Designing a minibinder against Deinococcus 7,8-dihydroneopterin aldolase

How can a small helical protein grip a surface where oily side chains lie beside charged ones? This site on 7,8-dihydroneopterin aldolase from Deinococcus offers phenylalanine, leucine, alanine and proline alongside glutamate and arginine, spread over helix, strand and loop. A binder must cover the nonpolar patches without stranding polar groups away from water. All structures and binding effects here are computed, not measured.

Target sequence: MNSRVVLQGLEFFARHGVFAAETELGARFVVDAELHYPFADLNDDLSGAVNYAEAYALIAQLVTQERFDLIETLAARIARGLLAAHLPLQRVTVRVHKPAAPVAGIFRDIYAELTLDRETQSA

Starting binder, 69 residues: VTRAALRNVATFAQSAFFQDPEKSAELREIARKIAEGAPVDEIYRMFASFFKRPGHTKAFDELLEHYLQ

Backbone model:
């Protein structure tokens, strides 16, 4: 049974993508992050929790200060970064949305989703 | 140039300039003209004028070429 804090609908301007106009003009990207960690032993103390202001800052840094061709790569980078920076996390789910992806047609959204567990490598 | 391609350009540009209120308002007006059935050449000229601002004329040509394929 997992508990989580969700950062939902984080909006950024960035230049991810392979299409030249994406790098020249940039676009709106949206990130969701589900931060899965135990709540049972927090004892109303921040020291055992994930600081979601710091998680937001890390996401913002990765989205706005790095550039990737694929939103799959960005999603993986965010997931690994969150696990590395936040020891209590046991699982993270990241969604990177590109609502205006350069695909001819009418659609509500296109996004990449990754769930990454903290593993004790069993060798 | 097709109306469908210009609609796709509008969507892309609105995403690119979403943090600029003035440009967003201009793009919403162009999108409204598209929805109202304004002549394609009028819509084209509105976009051409919009993208003439520094650094973006080439991007408009690239967008049209992409969406017309």
């Amino acid at each position: 049974m997992n508990s989580r804090v969700v950062l939902q609908g984080l909006e950024f301007f960035a230049r991810h993508g392979v299409f030249a106009a994406e790098t020249e003009l940039g676009a709106r990207f949206v990130v969701d992050a589900e931060l899965h960690y135990p709540f049972a032993d927090l004892n109303d103390d921040l020291s055992g929790a994930v600081n979601y202001a710091e998680a937001y800052a890390l996401i913002a840094q990765l989205v706005t200060q790095e550039r990737f061709d694929l939103i799959e790569t960005l999603a993986a980078r965010i997931a690994r970064g969150l696990l590395a920076a936040h020891l209590p996390l046991q699982r993270v789910t990241v969604r990177v949305h590109k609502p205006a992806a350069p695909v001819a047609g009418i659609f509500r959204d296109i996004y990449a989703e990754l769930t990454l567990d903290r593993e004790t490598q069993s060798a | 140039v097709t109306r469908a391609a210009l609609r796709n350009v509008a969507t892309f540009a609105q995403s690119a300039f979403f943090q600029d209120p003035e440009k967003s308002a201009e793009l919403r007006e162009i999108a409204r003209k598209i929805a109202e059935g304004a002549p394609v050449d009028e819509i084209y000229r509105m976009f051409a004028s919009f993208f003439k601002r520094p650094g973006h004329t080439k991007a408009f040509d690239e967008l049209l070429e992409h969406y017309l394929q």

Each design is made from, and compared with, the template: the best binder so far. Mutations are always in the binder.

Design 1. Phe12 to Ile comes with Leu63 to Asn. The binder's Phe12, in helix 1, rests against target Ala21, Glu22, Leu25 and Pro102, while Leu63, in helix 4, meets target Phe19 and Ala21. Is a colleague right to expect poorer binding? Result: Yes, predicted binding is far poorer, and no reliable complex emerges. A polar amide may suit the oily patch at target Phe19 badly, but the two mutations cannot be judged separately.

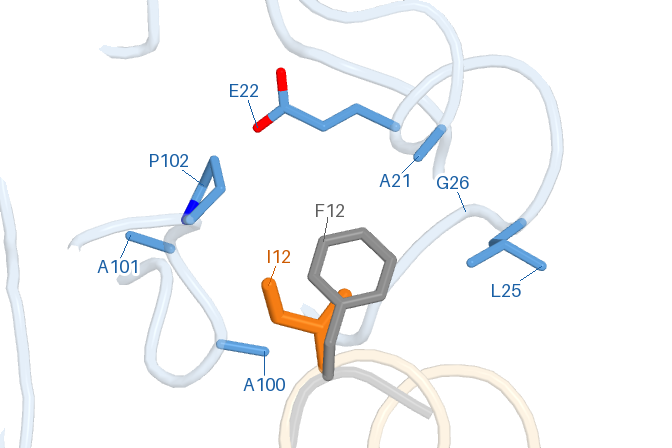
Phe12 to Ile near target Ala21, Glu22, Leu25 and Pro102, with the old side chain gray, the new one orange and target residues blue. Only one of the repeated predictions is pictured each time, with dashes for its possible hydrogen bonds; the text goes by what most predictions agree on, which may be fewer bonds.

Design 2. Ala59 to Ser alters a helix 4 residue lying against target Glu24 and Leu25. Is it a help, a hindrance or neither? Result: Neither, with predicted binding about the same. Serine keeps the Leu25 contact and hydrogen bonds to Glu24. It seems small enough to fit, and its new bond may only repay the cost of shedding water.

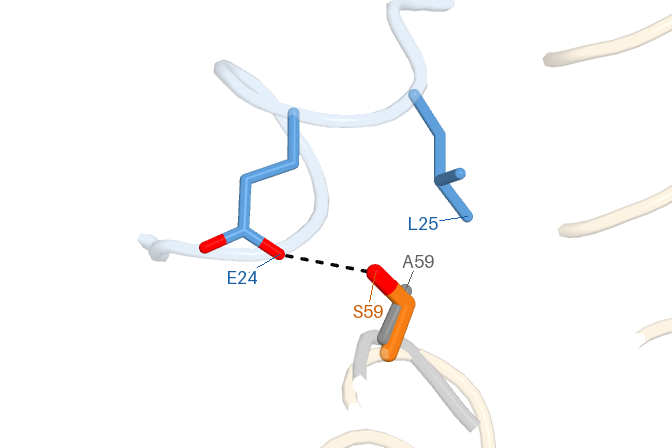
Ala59 to Ser beside target Glu24 and Leu25.

Design 3. His56 to Ala and Glu62 to Lys both fall in helix 4. His56 touches target Leu25, and Glu62 sits near the like charge of target Glu24. Would binding be better or worse? Result: Worse, by prediction. Lys62 forms a salt bridge with Glu24, but Ala56 has no lasting contact. The binder's Phe12 also loses target Pro102, and Ala59 loses Glu24. The lost packing may outweigh the charge pair, though neither mutation is tested alone.

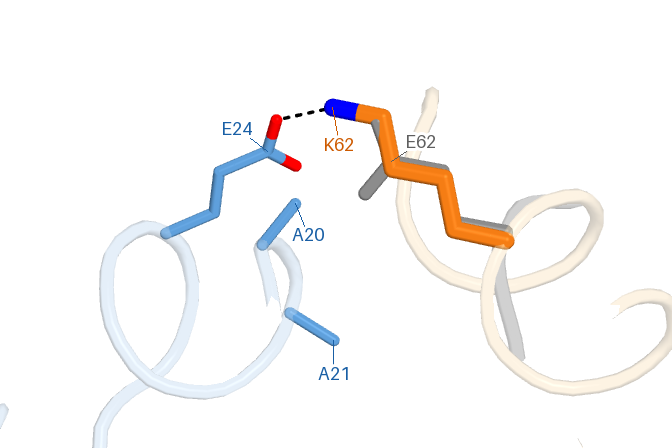
Glu62 to Lys near target Ala20, Ala21 and Glu24.

Design 4. Leu63 to Trp enlarges the side chain that meets target Phe19 and Ala21. How does this change binding? Result: It severely erodes predicted binding, leaving no dependable docked arrangement. Tryptophan is hydrophobic too, so the likely trouble is a broad, rigid ring in a space that suits leucine.

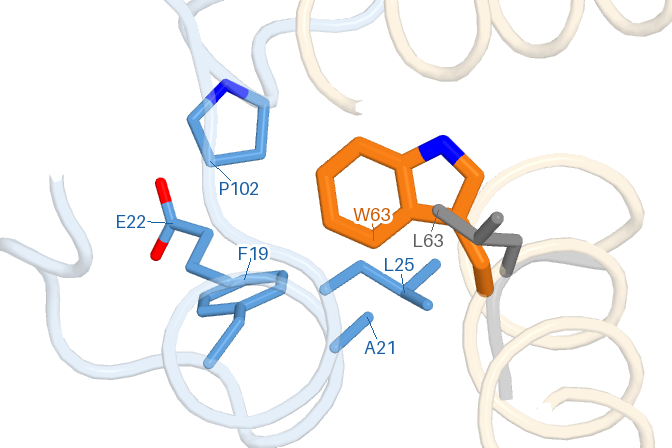
Leu63 to Trp among target Phe19, Ala21, Leu25 and Pro102.

Design 5. Asn8 to Leu joins Ser15 to Tyr in helix 1. Asn8 grazes target Ala104 and Gly105. Ser15 hydrogen bonds to the backbone of target Arg28 through both its own backbone and its hydroxyl. Good or bad for binding? Result: Very bad in the prediction, with no trustworthy placement of the binder. Tyrosine probably cannot copy serine's short reach to the strand, although Leu8 may contribute.

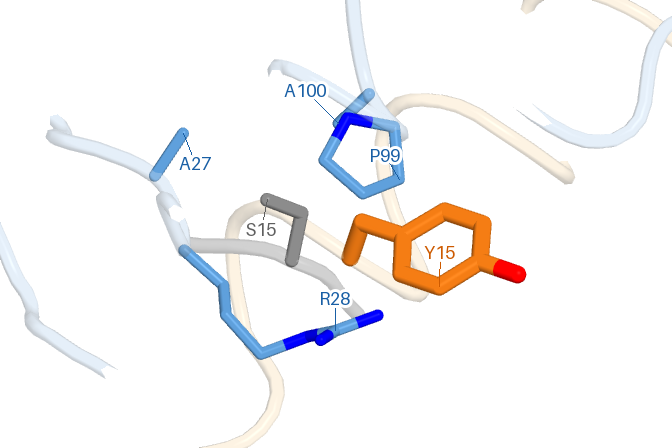
Ser15 to Tyr near target Ala27, Arg28, Pro99 and Ala100.

Design 6. Gln19 to Asn shortens a loop residue that only brushes target Phe13. Is this bad news for binding? Result: No, the predicted effect is neither good nor bad. Asparagine brushes Phe13 too, suggesting that side-chain length matters little at this edge.

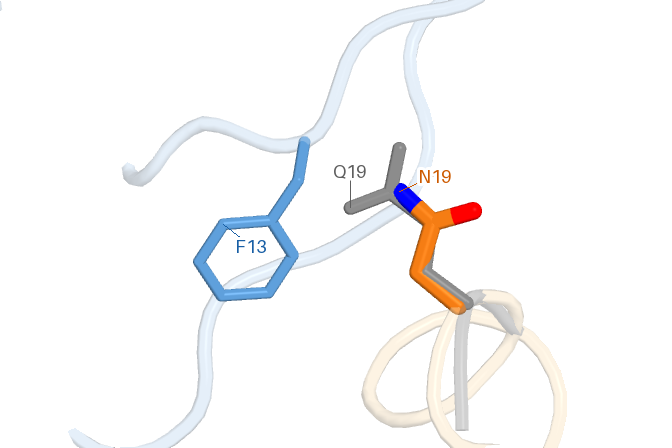
Gln19 to Asn beside target Phe13.

Design 7. Ala16 to Met lengthens a helix 1 side chain resting on target Leu25. Does it bind more poorly, as a colleague suspects? Result: Yes, far more poorly in the model. Methionine still reaches Leu25, but in helix 4 His56 loses target Leu25, Ala59 loses Glu24 and Leu63 loses Ala21. The extra bulk seems to wedge that helix away.

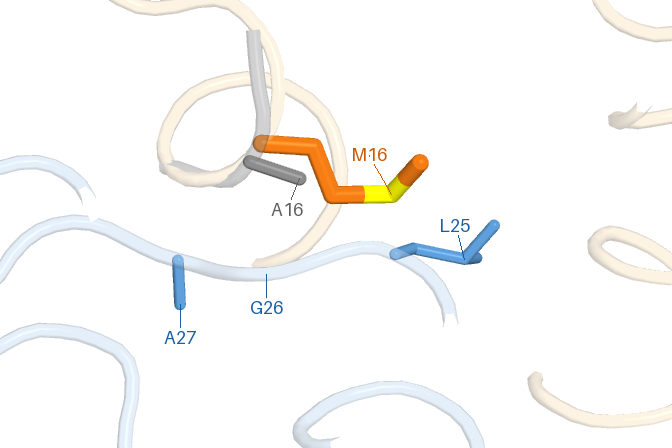
Ala16 to Met near target Leu25, Gly26 and Ala27.

Design 8. Ala59 to Gly removes the methyl group touching target Glu24 and Leu25. What is the verdict: help, hindrance or neither? Result: A hindrance to predicted binding. Glycine holds no lasting contact, and the binder's His56 loses Leu25, although its Arg7 gains target Ile106. Glycine probably leaves a gap and loosens the helix, where alanine and serine both supply a small side chain.

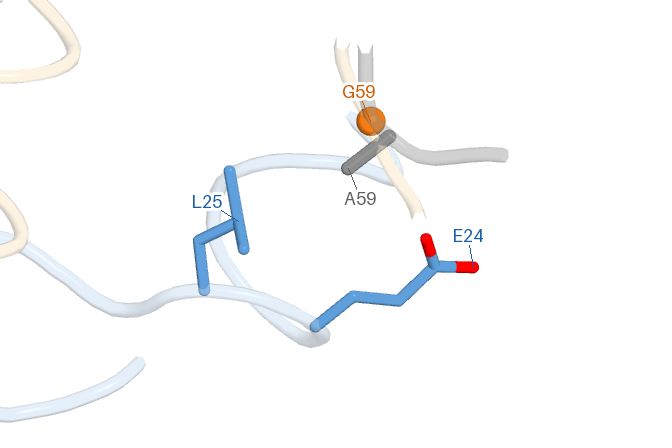
Ala59 to Gly beside target Glu24 and Leu25.

Design 9. Phe17 to Ile accompanies Ala59 to Leu. Phe17, in helix 1, skims target Leu25, and Ala59 lies against target Glu24 and Leu25. Better or worse afterward? Result: Far worse, as modelled, with no credible complex. Leucine may overfill the space at position 59, or losing the Phe17 ring may disturb the binder's own packing.

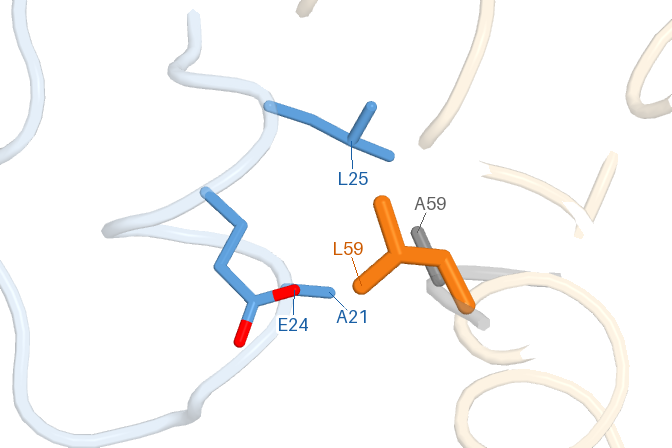
Ala59 to Leu near target Ala21, Glu24 and Leu25.

Design 10. Ser15 to Trp is paired with Glu62 to Tyr. Ser15 bonds to the backbone of target Arg28, and Glu62 lies near target Glu24. What happens to binding? Result: Predicted binding falls sharply, and the binder finds no convincing position. As in design 5, a large ring replaces the small hydroxyl at position 15 and plausibly crowds the strand, but Tyr62 could also be responsible.

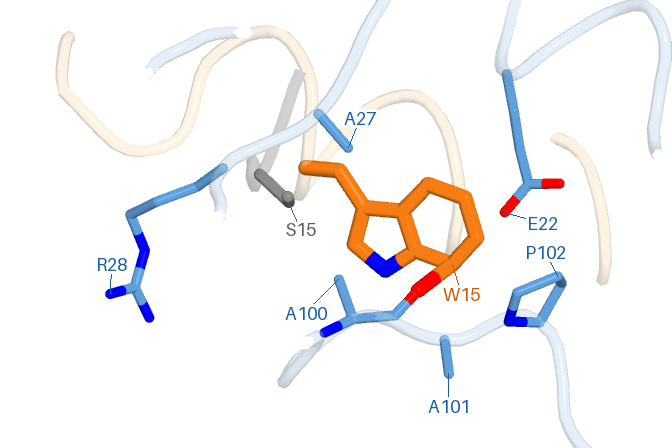
Ser15 to Trp near target Ala27, Arg28, Ala100 and Pro102.

Design 11. Asn8 to Trp comes with Phe18 to Glu. Asn8 lightly touches target Ala104 and Gly105, while Phe18, in a loop, nestles against target Phe12, Phe13 and Arg28. Good or bad? Result: Very bad for predicted binding, with no reliable bound structure. Glutamate could in principle pair with the arginine, but it gives up aromatic packing against the phenylalanines. The bulk of Trp8 may also interfere.

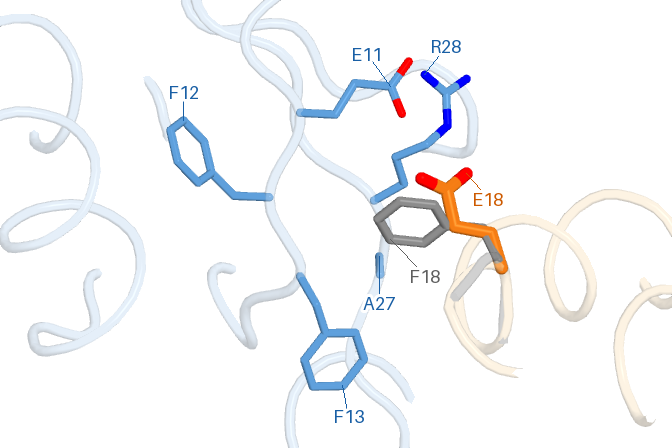
Phe18 to Glu near target Phe12, Phe13 and Arg28, with the variant laid onto the earlier design's pose.

Design 12. His56 to Lys joins Leu63 to Trp. His56 contacts target Leu25, and Leu63 contacts target Phe19 and Ala21. Is the pair bad news? Result: Yes, predicted binding is far weaker and the docking is uncertain. Trp63 does comparable harm alone in design 4, so all this shows of Lys56 is that it offers no rescue.

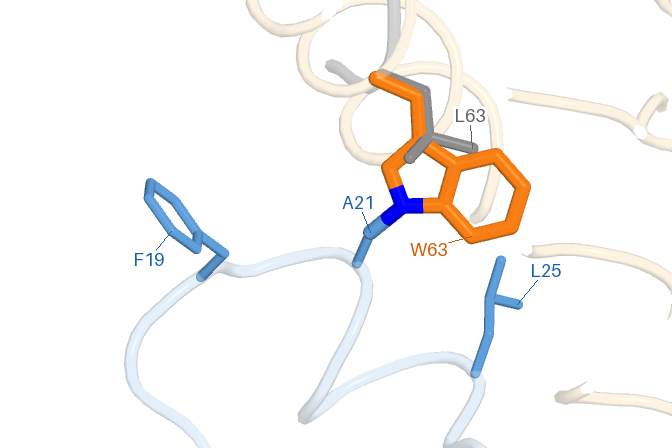
Leu63 to Trp near target Phe19, Ala21 and Leu25.

Design 13. Pro54 to Asn alters a helix 3 residue with no lasting target contact. Is a colleague correct that this binds more poorly? Result: No, it is predicted to bind more strongly, and it becomes the template. Asn54 also stays off the target, but nearby His56 now touches and hydrogen bonds to target Glu24. Removing proline's rigid ring may let the backbone position the histidine better.

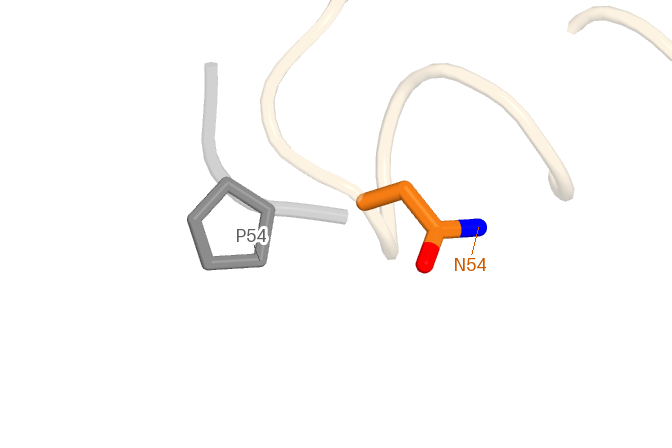
Pro54 to Asn, with the old binder laid onto the new pose and no target residue close enough to be drawn.

Design 14. Phe18 to Leu accompanies Ala59 to Arg. In the new template, Phe18 meets target Phe12, Phe13 and Arg28, and Ala59 meets target Leu25. Help, hindrance or neither? Result: A hindrance, according to the prediction. Arg59 reaches target Ala20 and Ala21 and forms a salt bridge with Glu24, and the binder's Gln19 settles against target Phe13. However, Leu18 loses target Phe12, Ser15 loses its backbone-to-backbone bond, His56 loses packing against Glu24, and the binder's Phe12 loses target Leu25. Either mutation might shift the binder enough to outweigh the gains.

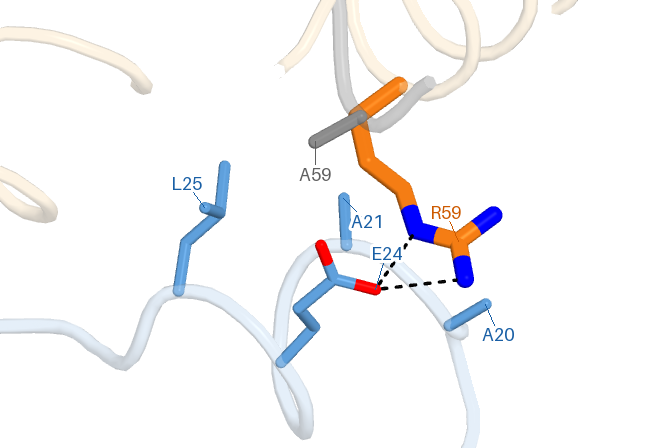
Ala59 to Arg near target Ala20, Ala21, Glu24 and Leu25.

Design 15. Arg28 to Glu reverses a charge in the binder's helix 2, at a residue with no persistent target contact. Would binding be better or worse? Result: Neither, it is expected to be similar, so the template stays. Glutamate is equally out of contact, which probably explains the indifference.

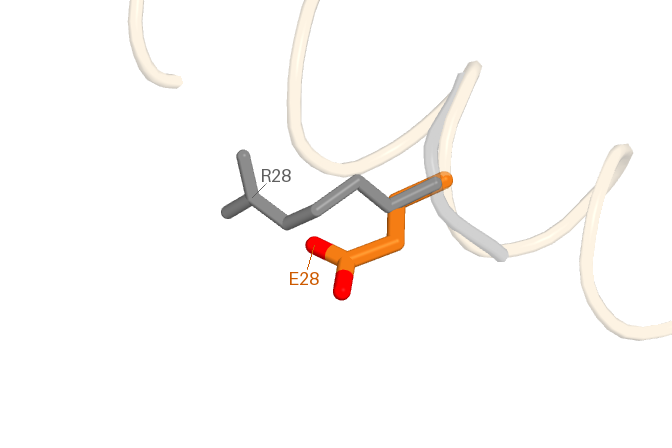
Binder Arg28 to Glu, with no target residue close enough to be drawn.

Design 16. Gln19 to Glu puts a charge on the loop residue that grazes target Phe13. How does binding respond? Result: Predicted binding stays about as it is. The glancing contact remains, and the charge can presumably stay in water.

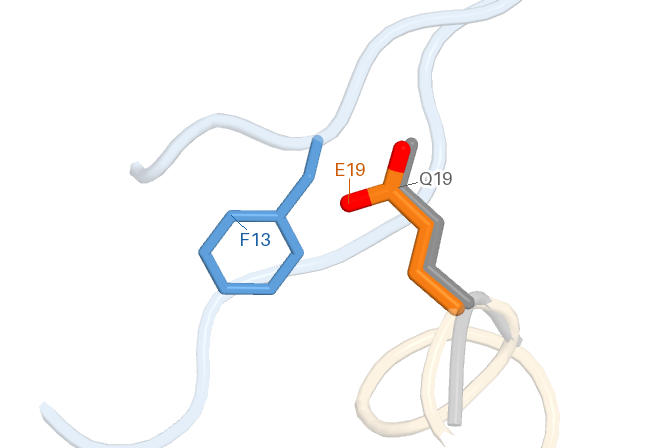
Gln19 to Glu beside target Phe13.

Design 17. Phe17 to Leu is combined with Leu63 to Phe. Phe17 skims target Leu25, and Leu63 sits against target Phe19 and Ala21. Good or bad? Result: Very bad in the model, which yields no dependable complex. A ring at position 63 may fit poorly, echoing tryptophan, but the loss of Phe17 could matter too.

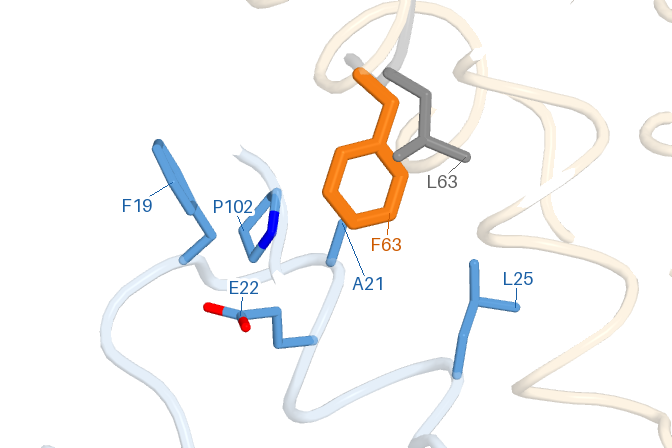
Leu63 to Phe among target Phe19, Ala21, Leu25 and Pro102.

Design 18. Phe12 to Ala comes with Arg28 to Glu. The binder's Phe12 faces the target surface around Ala21 and Leu25, while its Arg28 is away from the interface. Is this bad news? Result: No, it is good news for predicted binding, and both mutations are kept. Ala12 only grazes target Ala100, yet Ser15 gains target Ala27, Phe51 gains target Leu25, and Glu62 hydrogen bonds to the backbone of target Ala21. Since Glu28 alone changes little in design 15, Ala12 is the likely cause, perhaps by letting the binder sit closer. Design 1 does not contradict this, because it uses the larger isoleucine and also changes Leu63.

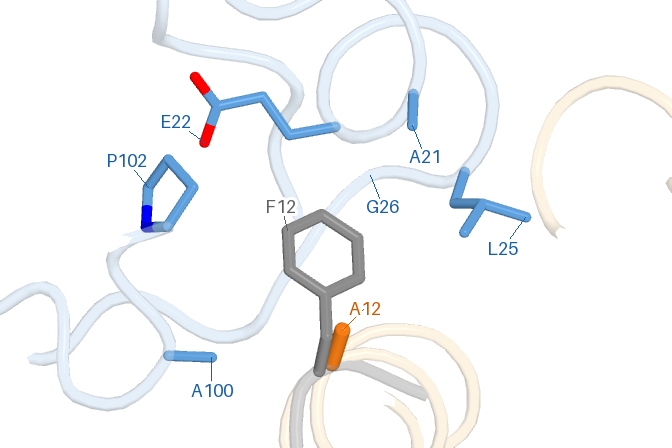
Phe12 to Ala near target Ala21, Glu22, Leu25, Ala100 and Pro102.

Design 18 is the best overall, carrying Phe12 to Ala, Arg28 to Glu and Pro54 to Asn. Its predicted binding is far better than the starting binder's, and its interface is modelled with confidence.

Final binder: VTRAALRNVATAAQSAFFQDPEKSAELEEIARKIAEGAPVDEIYRMFASFFKRNGHTKAFDELLEHYLQ

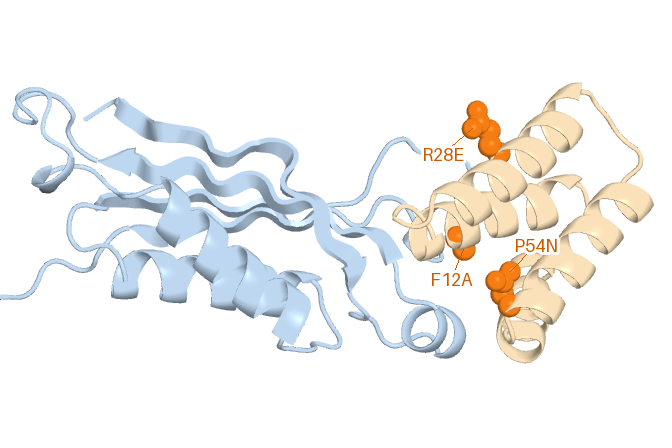
The final complex, with the target pale blue, the binder pale orange and side chains that differ from the start as orange spheres.

What does this target want? The predictions favor a close fit around its Leu25, supplied by the binder's Ala16, Phe51, His56 and Ala59. They favor alanine at binder positions 12 and 16, alanine or serine at 59, and asparagine over proline at 54, which seems to help His56 bond to target Glu24. Leu63 suits target Phe19 and Ala21.

Along the target's strands, the favored design keeps a small Ser15 bonded to the backbone of target Arg28 and an aromatic Phe18 against target Phe12 and Phe13, though both are changed only in paired mutations. The binder's Thr11, His66 and Tyr67 cover the target loop from Ala100 to Ala104, but no alternatives are tested. Binder positions 19 and 28 tolerate the polar replacements tried.

The predictions argue against methionine at 16, glycine at 59 and tryptophan at 63 and, less directly, against large side chains at 15 and 59. Neither design that adds a salt bridge to target Glu24 comes out ahead, so they also discourage trading a snug fit for a charge pair.